Side-chain chemistry at an antibody interface with a GCN5 family acetyltransferase

This site on a GCN5 family acetyltransferase from Pseudoalteromonadaceae poses a mixed chemical problem. A binder must accommodate the exposed backbone of a glycine-containing loop, along with neighboring helices where acidic and basic side chains lie among nonpolar rings. The binder here is an antibody Fv, numbered sequentially along each chain. All structures and effects on binding are computed predictions, not measurements.

Target sequence: MAISFNTPRLNVIEINSNTAKLEQTTLVNALPSILTPAVVEILPSYFQGIDSIAAAEKWLANMLNECRLLMLQSQQQEVVGLLFIYTENHDAHIGYLLAEQYWGRGLAFELLQGFINLASTQSHWHKLIAGVDESNTPSIKLLKKLAFEEQASKENGMLFFEFNLNQGTQ

Starting design: VH: QVQLQESGAGLVKPSETLSLTCGVAGGSLRRDFWSWIRQPPGKGLEWIGEIYYSGFKYYNPSLKSRVTISVDTSKSQFSLKLSSVTAADTAVYYCARDNRDWDDRPVSDYWGQGTLVTVSS VL: DIQMTQSPSILSASVGDRVTITCRASQSIFILLAWYQQKPGKAPTLVIYDANDLQSGVPSRFSGTESGTEFTLTISSLQPDDFATYYCQQGYSIPFTFGQGTKLEIK

Predicted starting complex, target first:
Amino acid sequence: MAISFNTPRLNVIEINSNTAKLEQTTLVNALPSILTPAVVEILPSYFQGIDSIAAAEKWLANMLNECRLLMLQSQQQEVVGLLFIYTENHDAHIGYLLAEQYWGRGLAFELLQGFINLASTQSHWHKLIAGVDESNTPSIKLLKKLAFEEQASKENGMLFFEFNLNQGTQ
Amino acid sequence: QVQLQESGAGLVKPSETLSLTCGVAGGSLRRDFWSWIRQPPGKGLEWIGEIYYSGFKYYNPSLKSRVTISVDTSKSQFSLKLSSVTAADTAVYYCARDNRDWDDRPVSDYWGQGTLVTVSS
Amino acid sequence: DIQMTQSPSILSASVGDRVTITCRASQSIFILLAWYQQKPGKAPTLVIYDANDLQSGVPSRFSGTESGTEFTLTISSLQPDDFATYYCQQGYSIPFTFGQGTKLEIK
Repeated sequence: MAISFNTPRLNVIEINSNTAKLEQTTLVNALPSILTPAVVEILPSYFQGIDSIAAAEKWLANMLNECRLLMLQSQQQEVVGLLFIYTENHDAHIGYLLAEQYWGRGLAFELLQGFINLASTQSHWHKLIAGVDESNTPSIKLLKKLAFEEQASKENGMLFFEFNLNQGTQ
Repeated sequence: QVQLQESGAGLVKPSETLSLTCGVAGGSLRRDFWSWIRQPPGKGLEWIGEIYYSGFKYYNPSLKSRVTISVDTSKSQFSLKLSSVTAADTAVYYCARDNRDWDDRPVSDYWGQGTLVTVSS
Repeated sequence: DIQMTQSPSILSASVGDRVTITCRASQSIFILLAWYQQKPGKAPTLVIYDANDLQSGVPSRFSGTESGTEFTLTISSLQPDDFATYYCQQGYSIPFTFGQGTKLEIK
């Protein structure tokens, strides 16, 4: 079932093959301005080079095969960024990015708090998991402020943080 | 260390345009926001606005109709223009860097020394 | 605009005292609050960001707390260098408003 939620400054909707073509087109047209060199510099190679509509269409099709994708929009309908969700059993692995003009506005904190609130109402998710490069101090601080707990395990310089949803199962 | 220095005329006549420049030394303008804050004598601080190095701008709504902030990355400078000034615009004007070490803060970690601008005939 | 209300406006204290300054936001700002120190004739300097994170180089006697829309700055044992005016600022929505200031004076 497609998910959506709102925060004070963000409208968040899921994009998939069943989403209205207008909304898919809105995202595709915005991707070159979101996935700029500054945003993707530290991301895997498949985020690189998304500088045309054709590249964006191909990128979107590939991403929708790999994970659930949520589009973040401002109150003015501008595309602000993306939230990625990959569910493994009852664990939701999450990632996010914001277009660089939206950095430093507290929007990542607002987004993730809103998502935690939504996820707490979803019976199929028991835990949220975020993997963060150990050198990514801003993301580590953000996750700790959101009450994610750092795990002892570490994998190739990647730290893992977990948030227990406690969905009424005891 | 990043160092910021305000420059411009310290006396401006009513109805004219206040114009200030902030020079940035010891660092690059890239990937940071650059802001202007003012403080009337004996009063508190007021955020005027900010500019991202690529040109995106955000202004205090109360000043938006009179404010222009611009950036010149080749000169490592950004500027403030405030039109149609009155005595109420008399203040110490500060430029500042808004650090982006994390996504969630408009936090000014380096400030210029400030420059007093007096609006008087 | 988000209103930031500081209390007290003036605080008299002696070296060695523990002092607390309060800042209240008119709506939720999550943790997006900073504290600045300003000495006469000088620019403000950052003390605390994200409600309770200490800026590099700031003495550990400074600390911040957050509860709902109420934020505090505490100095556990005042030093002569700490007598100044303190401002809070919210970083949640433009305009990024400051509190009116708290002047910390020697008793």

Initially, heavy-chain Arg31, heavy-chain Glu50 and light-chain Asp53 form salt bridges with target Glu41, Arg105 and Lys145, respectively. Each variant is made from, and compared with, the best design so far, called the incumbent.

Heavy-chain Asp104→Ser versus the starting design gives the predicted advantage to the starting design. This CDR-H3 aspartate only grazes target Gly104, and the serine variant cannot be placed reliably, so the contacts leave the loss unexplained.

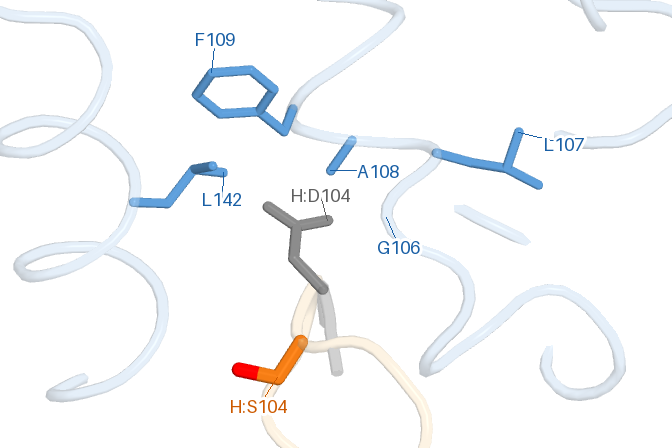
Heavy-chain Asp104→Ser is shown with the old side chain gray, the new one orange, and target Gly106, Leu107, Ala108, Phe109 and Leu142 blue. Here and below, any dashes link polar atoms that lie close in one sampled model; the text goes by what most predictions agree on, which may be fewer bonds.

Heavy-chain Phe56→Tyr/Asp98→Leu with light-chain Tyr92→Phe is predicted to benefit binding and becomes the incumbent. Either ring at heavy-chain position 56, in CDR-H2, rests against target Gln101, while position 98, in CDR-H3, has no persistent contact before or after. In CDR-L3, light-chain Phe92 gives up the packing and hydrogen bond with target Glu110, retains its contacts with target Arg9 and adds target Pro8. A less polar ring may suit that proline, but no substitution can be credited alone.

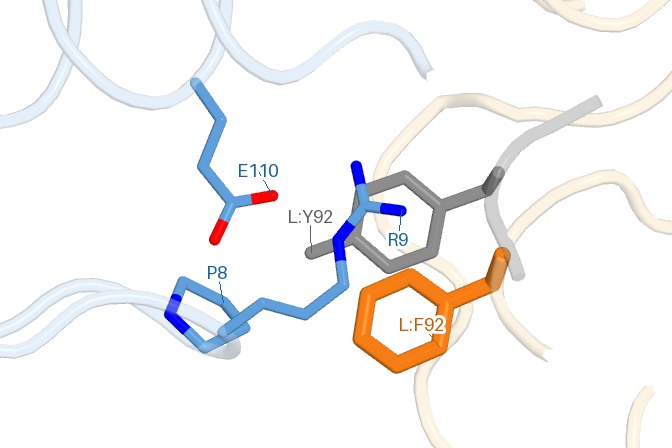
Light-chain Tyr92→Phe is shown with target Pro8, Arg9 and Glu110.

The variant combining heavy-chain Arg105→Met with light-chain Asn52→Trp/Phe92→Tyr is expected to lose affinity. The CDR-H3 arginine lies against target Phe109, whereas methionine merely brushes target Gly104. The CDR-L2 tryptophan loses asparagine's marginal contact with target Lys145, and the restored tyrosine keeps target Arg9 but loses Pro8. Gains elsewhere, including a salt bridge from heavy-chain Asp104 to target Lys141, apparently do not compensate.

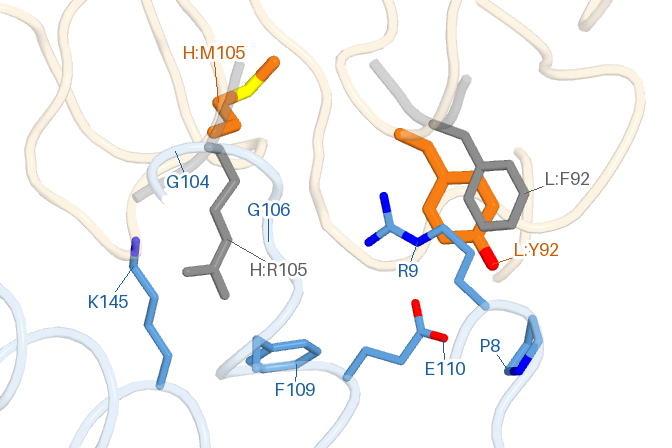
Light-chain Phe92→Tyr and heavy-chain Arg105→Met are shown with target Pro8, Arg9, Gly104 and Phe109.

Heavy-chain Asp104→Ser, repeated on the current incumbent, appears neutral in the prediction. Both residues hydrogen-bond through their backbone to that of target Arg105 and Gly106, an interaction that plausibly depends little on the side chain. The incumbent keeps aspartate.

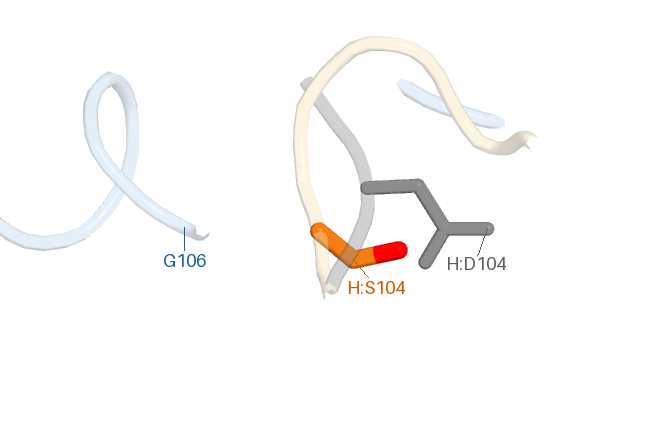
Heavy-chain Asp104→Ser is shown beside target Gly106.

Heavy-chain Leu98→Ser/Arg105→Phe with light-chain Phe30→Thr leaves a large predicted advantage with the incumbent. Light-chain Phe30, in CDR-L1, covers target Phe109, Glu110 and Gln113, and heavy-chain Arg105 also meets that phenylalanine; heavy-chain Leu98 has no lasting contact. A small threonine may leave this patch poorly covered, but the variant has no dependable bound arrangement to confirm it.

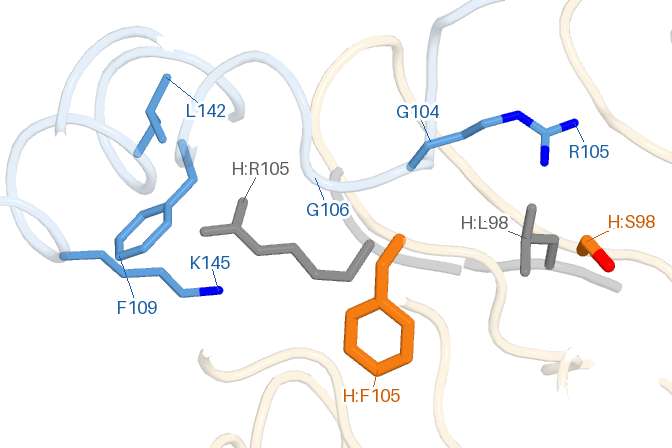
Heavy-chain Leu98→Ser/Arg105→Phe is shown with target Gly104, Arg105, Gly106 and Phe109.

Heavy-chain Phe33→Ser/Tyr56→Arg with light-chain Tyr49→Pro is predicted to be strongly detrimental. In the incumbent, heavy-chain Phe33 of CDR-H1 skims the surface around target Gln101, heavy-chain Tyr56 leans on that glutamine, and light-chain Tyr49 hydrogen-bonds to target Lys141. The variant's placement is uncertain. Removing aromatic surface and putting a backbone-restricting proline in the framework could both contribute.

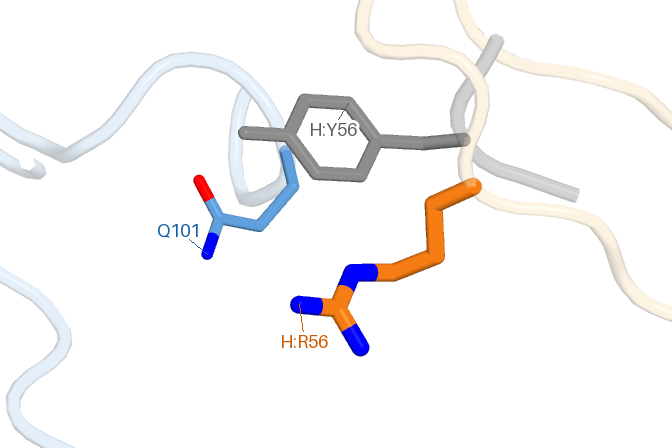
Heavy-chain Tyr56→Arg is shown beside target Gln101.

The variant carrying heavy-chain Arg100→Tyr/Arg105→Gln and light-chain Ile31→Thr is expected to lose much affinity. Heavy-chain Arg100 scarcely reaches target Gly104, but heavy-chain Arg105 and light-chain Ile31 both press against target Phe109. Shorter glutamine and more polar threonine may cover that ring less well, although the new contacts cannot be assigned with confidence.

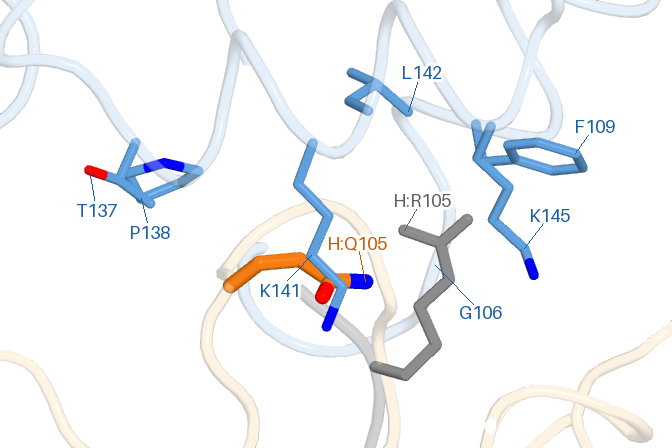
Heavy-chain Arg105→Gln, with the variant laid onto the earlier design's pose, is shown with target Phe109, Pro138, Lys141 and Leu142.

Heavy-chain Asp101→Thr appears to boost computed binding and is carried forward. This CDR-H3 position shifts from target Pro138 to Gly104. Heavy-chain Phe33 takes over from Tyr58 in packing against target Arg105, and heavy-chain Asp104 now meets target Trp103. A neutral, branched side chain may let CDR-H3 settle better against the target loop.

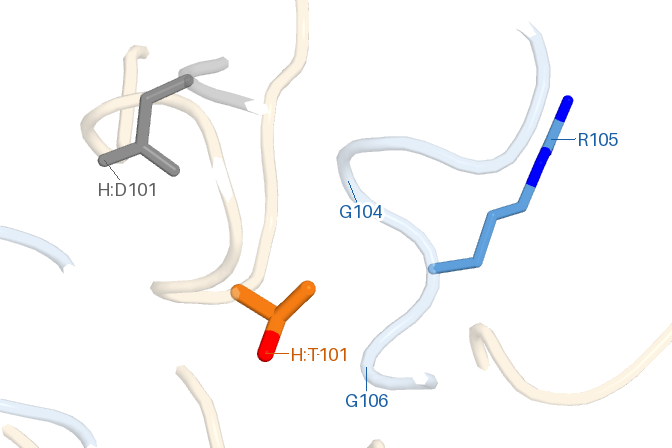
Heavy-chain Asp101→Thr, with the old binder laid onto the new pose, is shown with target Gly104, Arg105 and Gly106.

Heavy-chain Asp104→Ser versus this new incumbent gives the incumbent a large predicted advantage. Aspartate now nestles against target Trp103 and hydrogen-bonds to it, whereas serine offers a backbone hydrogen bond to target Arg105. Heavy-chain Trp102 also loses target Thr137, and heavy-chain Asp103 loses its bond to the target Gly104 backbone. The cost of this substitution seems to depend on how the surrounding loop sits.

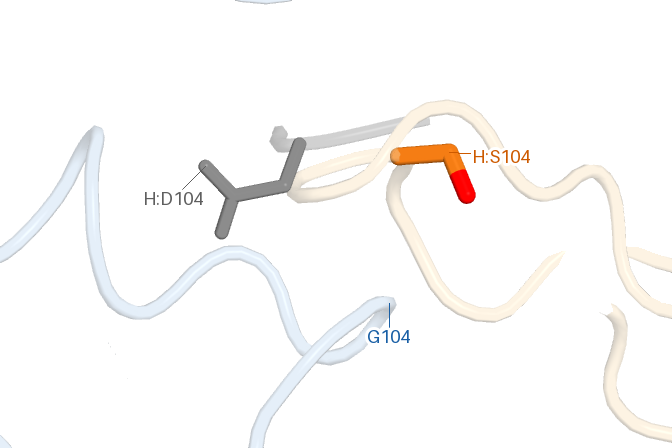
Heavy-chain Asp104→Ser, with the old binder laid onto the new pose, is shown beside target Gly104.

Light-chain Phe30→Leu is predicted to be beneficial and is retained. Leucine preserves contact with target Glu110 and exchanges target Phe109 for Pro8, while heavy-chain Asp103 loses a hydrogen bond to the target Arg105 backbone. An aromatic ring seems unnecessary here, and a smaller nonpolar side chain may fit better beside the proline.

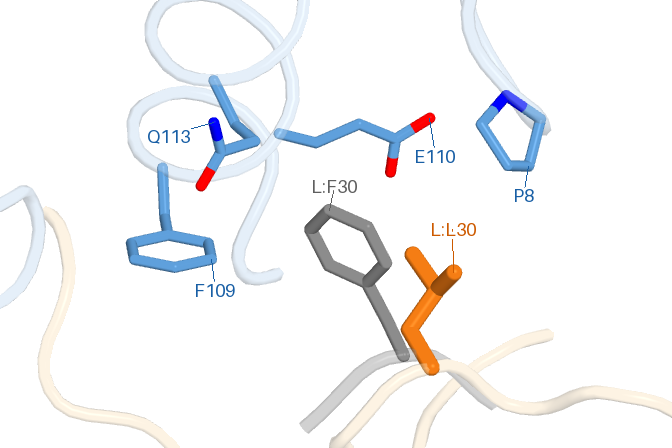
Light-chain Phe30→Leu is shown with target Pro8, Phe109, Glu110 and Gln113.

The light-chain Leu32→Asn variant is expected to gain affinity and becomes the incumbent. Both CDR-L1 residues make only glancing contact with target Arg9, Arg105 and Gly106. Light-chain Asp53 gains packing against target Lys145, but light-chain Tyr49 loses its bond to target Lys141, and heavy-chain Thr101 loses target Arg105. A neutral amide may suit these polar surroundings, though the contacts do not clearly explain the gain.

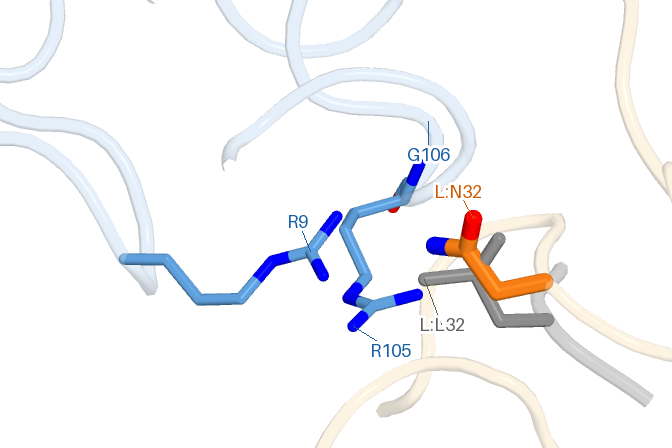
Light-chain Leu32→Asn is shown with target Arg9, Arg105 and Gly106.

Heavy-chain Asp32→Tyr appears to compromise computed binding severely. Neither CDR-H1 residue engages the target consistently, so the effect is probably indirect. Heavy-chain Trp102 leaves target Thr137 for Trp103 and Asn136, while heavy-chain Phe33 and Thr101 lose target Arg105 and Gly104, respectively. The added bulk or missing charge may rearrange the binding loops.

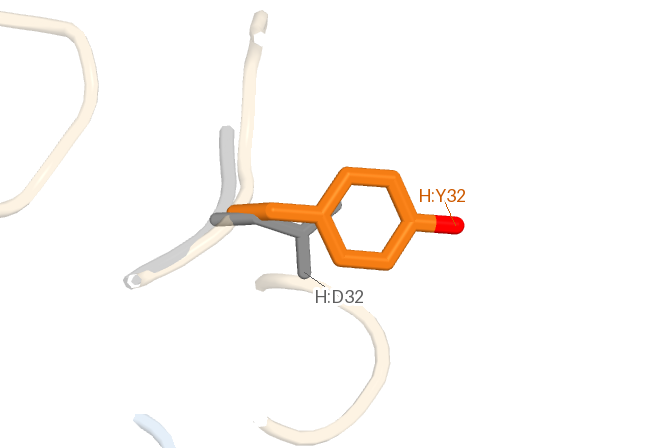
Heavy-chain Asp32→Tyr is shown with no target residue near enough to draw.

Heavy-chain Arg100→Asn/Arg105→Ala/Pro106→Gly versus the incumbent is predicted to favor the incumbent. Asparagine removes a positive charge near target Arg105, but alanine and glycine give up packing against target Trp103 and Pro138, respectively. Lost surface and a more flexible CDR-H3 may outweigh any relief of repulsion.

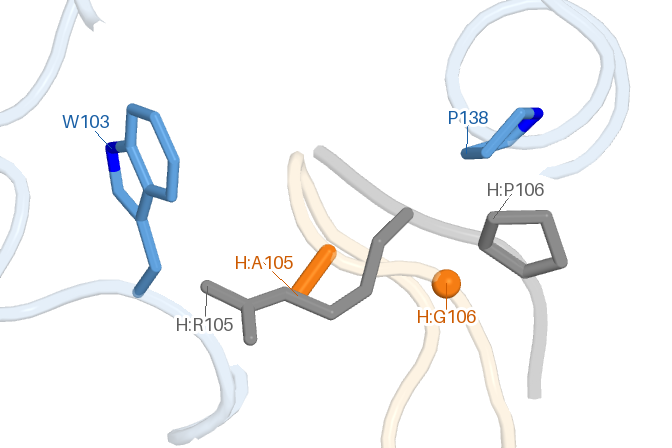
Heavy-chain Arg105→Ala/Pro106→Gly is shown with target Trp103 and Pro138.

Light-chain Asp53→Ser is predicted to be detrimental. The CDR-L2 aspartate lies against target Lys145 and forms a salt bridge with it, while serine provides only a hydrogen bond. A neutral hydroxyl is probably a poorer partner for lysine than a carboxylate.

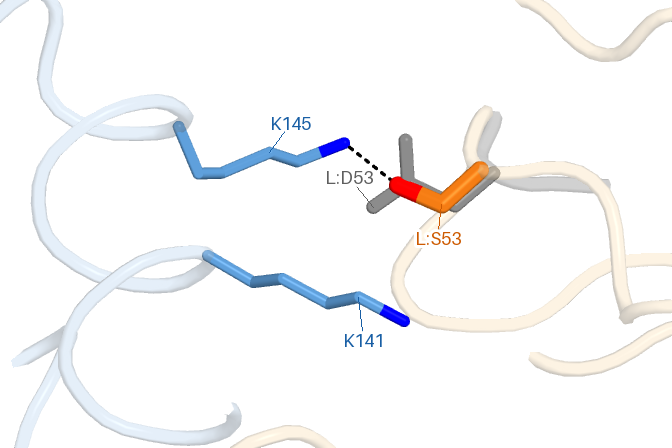
Light-chain Asp53→Ser is shown with target Lys141 and Lys145.

The variant joining heavy-chain Arg31→Ser/Arg105→Glu with light-chain Asn32→Asp is expected to suffer a large loss of affinity. Serine abandons the CDR-H1 salt bridge to target Glu41 and the contact with target Ala38. Glutamate meets target Pro138 instead of Trp103, and heavy-chain Trp102 loses target Thr137 and Pro138. A new salt bridge from light-chain Asp32 to target Arg9 apparently cannot offset these changes, whose individual costs are unresolved.

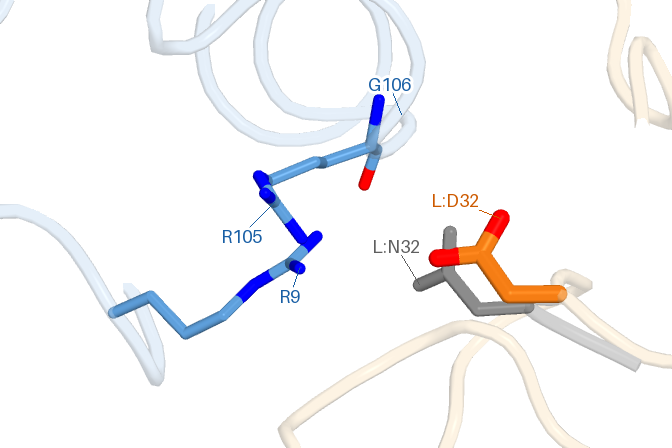
Light-chain Asn32→Asp is shown with target Arg9, Arg105 and Gly106.

The best design overall carries heavy-chain Phe56→Tyr/Asp98→Leu/Asp101→Thr and light-chain Phe30→Leu/Leu32→Asn/Tyr92→Phe. It is predicted to bind far better than the starting design, with a confidently modelled interface.

Final design: VH: QVQLQESGAGLVKPSETLSLTCGVAGGSLRRDFWSWIRQPPGKGLEWIGEIYYSGYKYYNPSLKSRVTISVDTSKSQFSLKLSSVTAADTAVYYCARLNRTWDDRPVSDYWGQGTLVTVSS VL: DIQMTQSPSILSASVGDRVTITCRASQSILINLAWYQQKPGKAPTLVIYDANDLQSGVPSRFSGTESGTEFTLTISSLQPDDFATYYCQQGFSIPFTFGQGTKLEIK

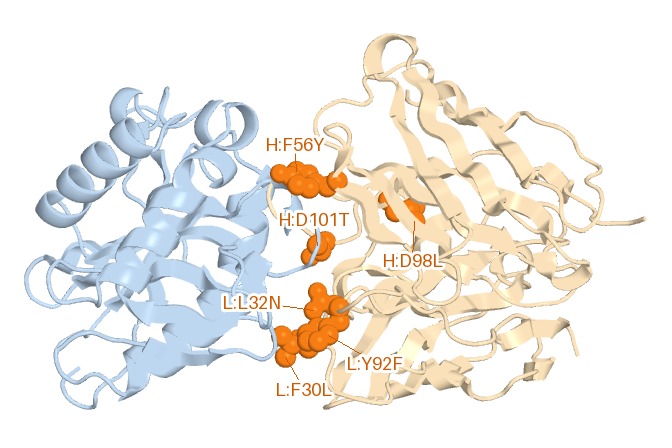
The final complex is shown with the target pale blue, the binder pale orange, and side chains that differ from the start as orange spheres.

The predictions favor a CDR-H3 fitted closely to the target loop from Trp103 to Gly106 and to the helix around target Pro138. On the heavy chain, this means a small neutral threonine at 101, a broad tryptophan at 102, hydrogen-bonding aspartates at 103 and 104, and the packing surfaces of Arg105 and Pro106. Heavy-chain aromatics at 33, 52, 56 and 58 meet target Glu100, Gln101 and Arg105. Several of these preferences rest on contacts or combined substitutions alone.

On the light chain, the predictions favor nonpolar Leu30, Ile31 and Phe92 around target Pro8 and Phe109, a polar asparagine at 32, and a carboxylate at 53 facing target Lys145. Heavy-chain Arg31 and Glu50 supply the other salt bridges. The predictions disfavor serine at light-chain 53 or, with the final loop arrangement, at heavy-chain 104, as well as combinations that strip away packing surface. They also disfavor tyrosine at heavy-chain 32, even though that position has no stable contact with the target.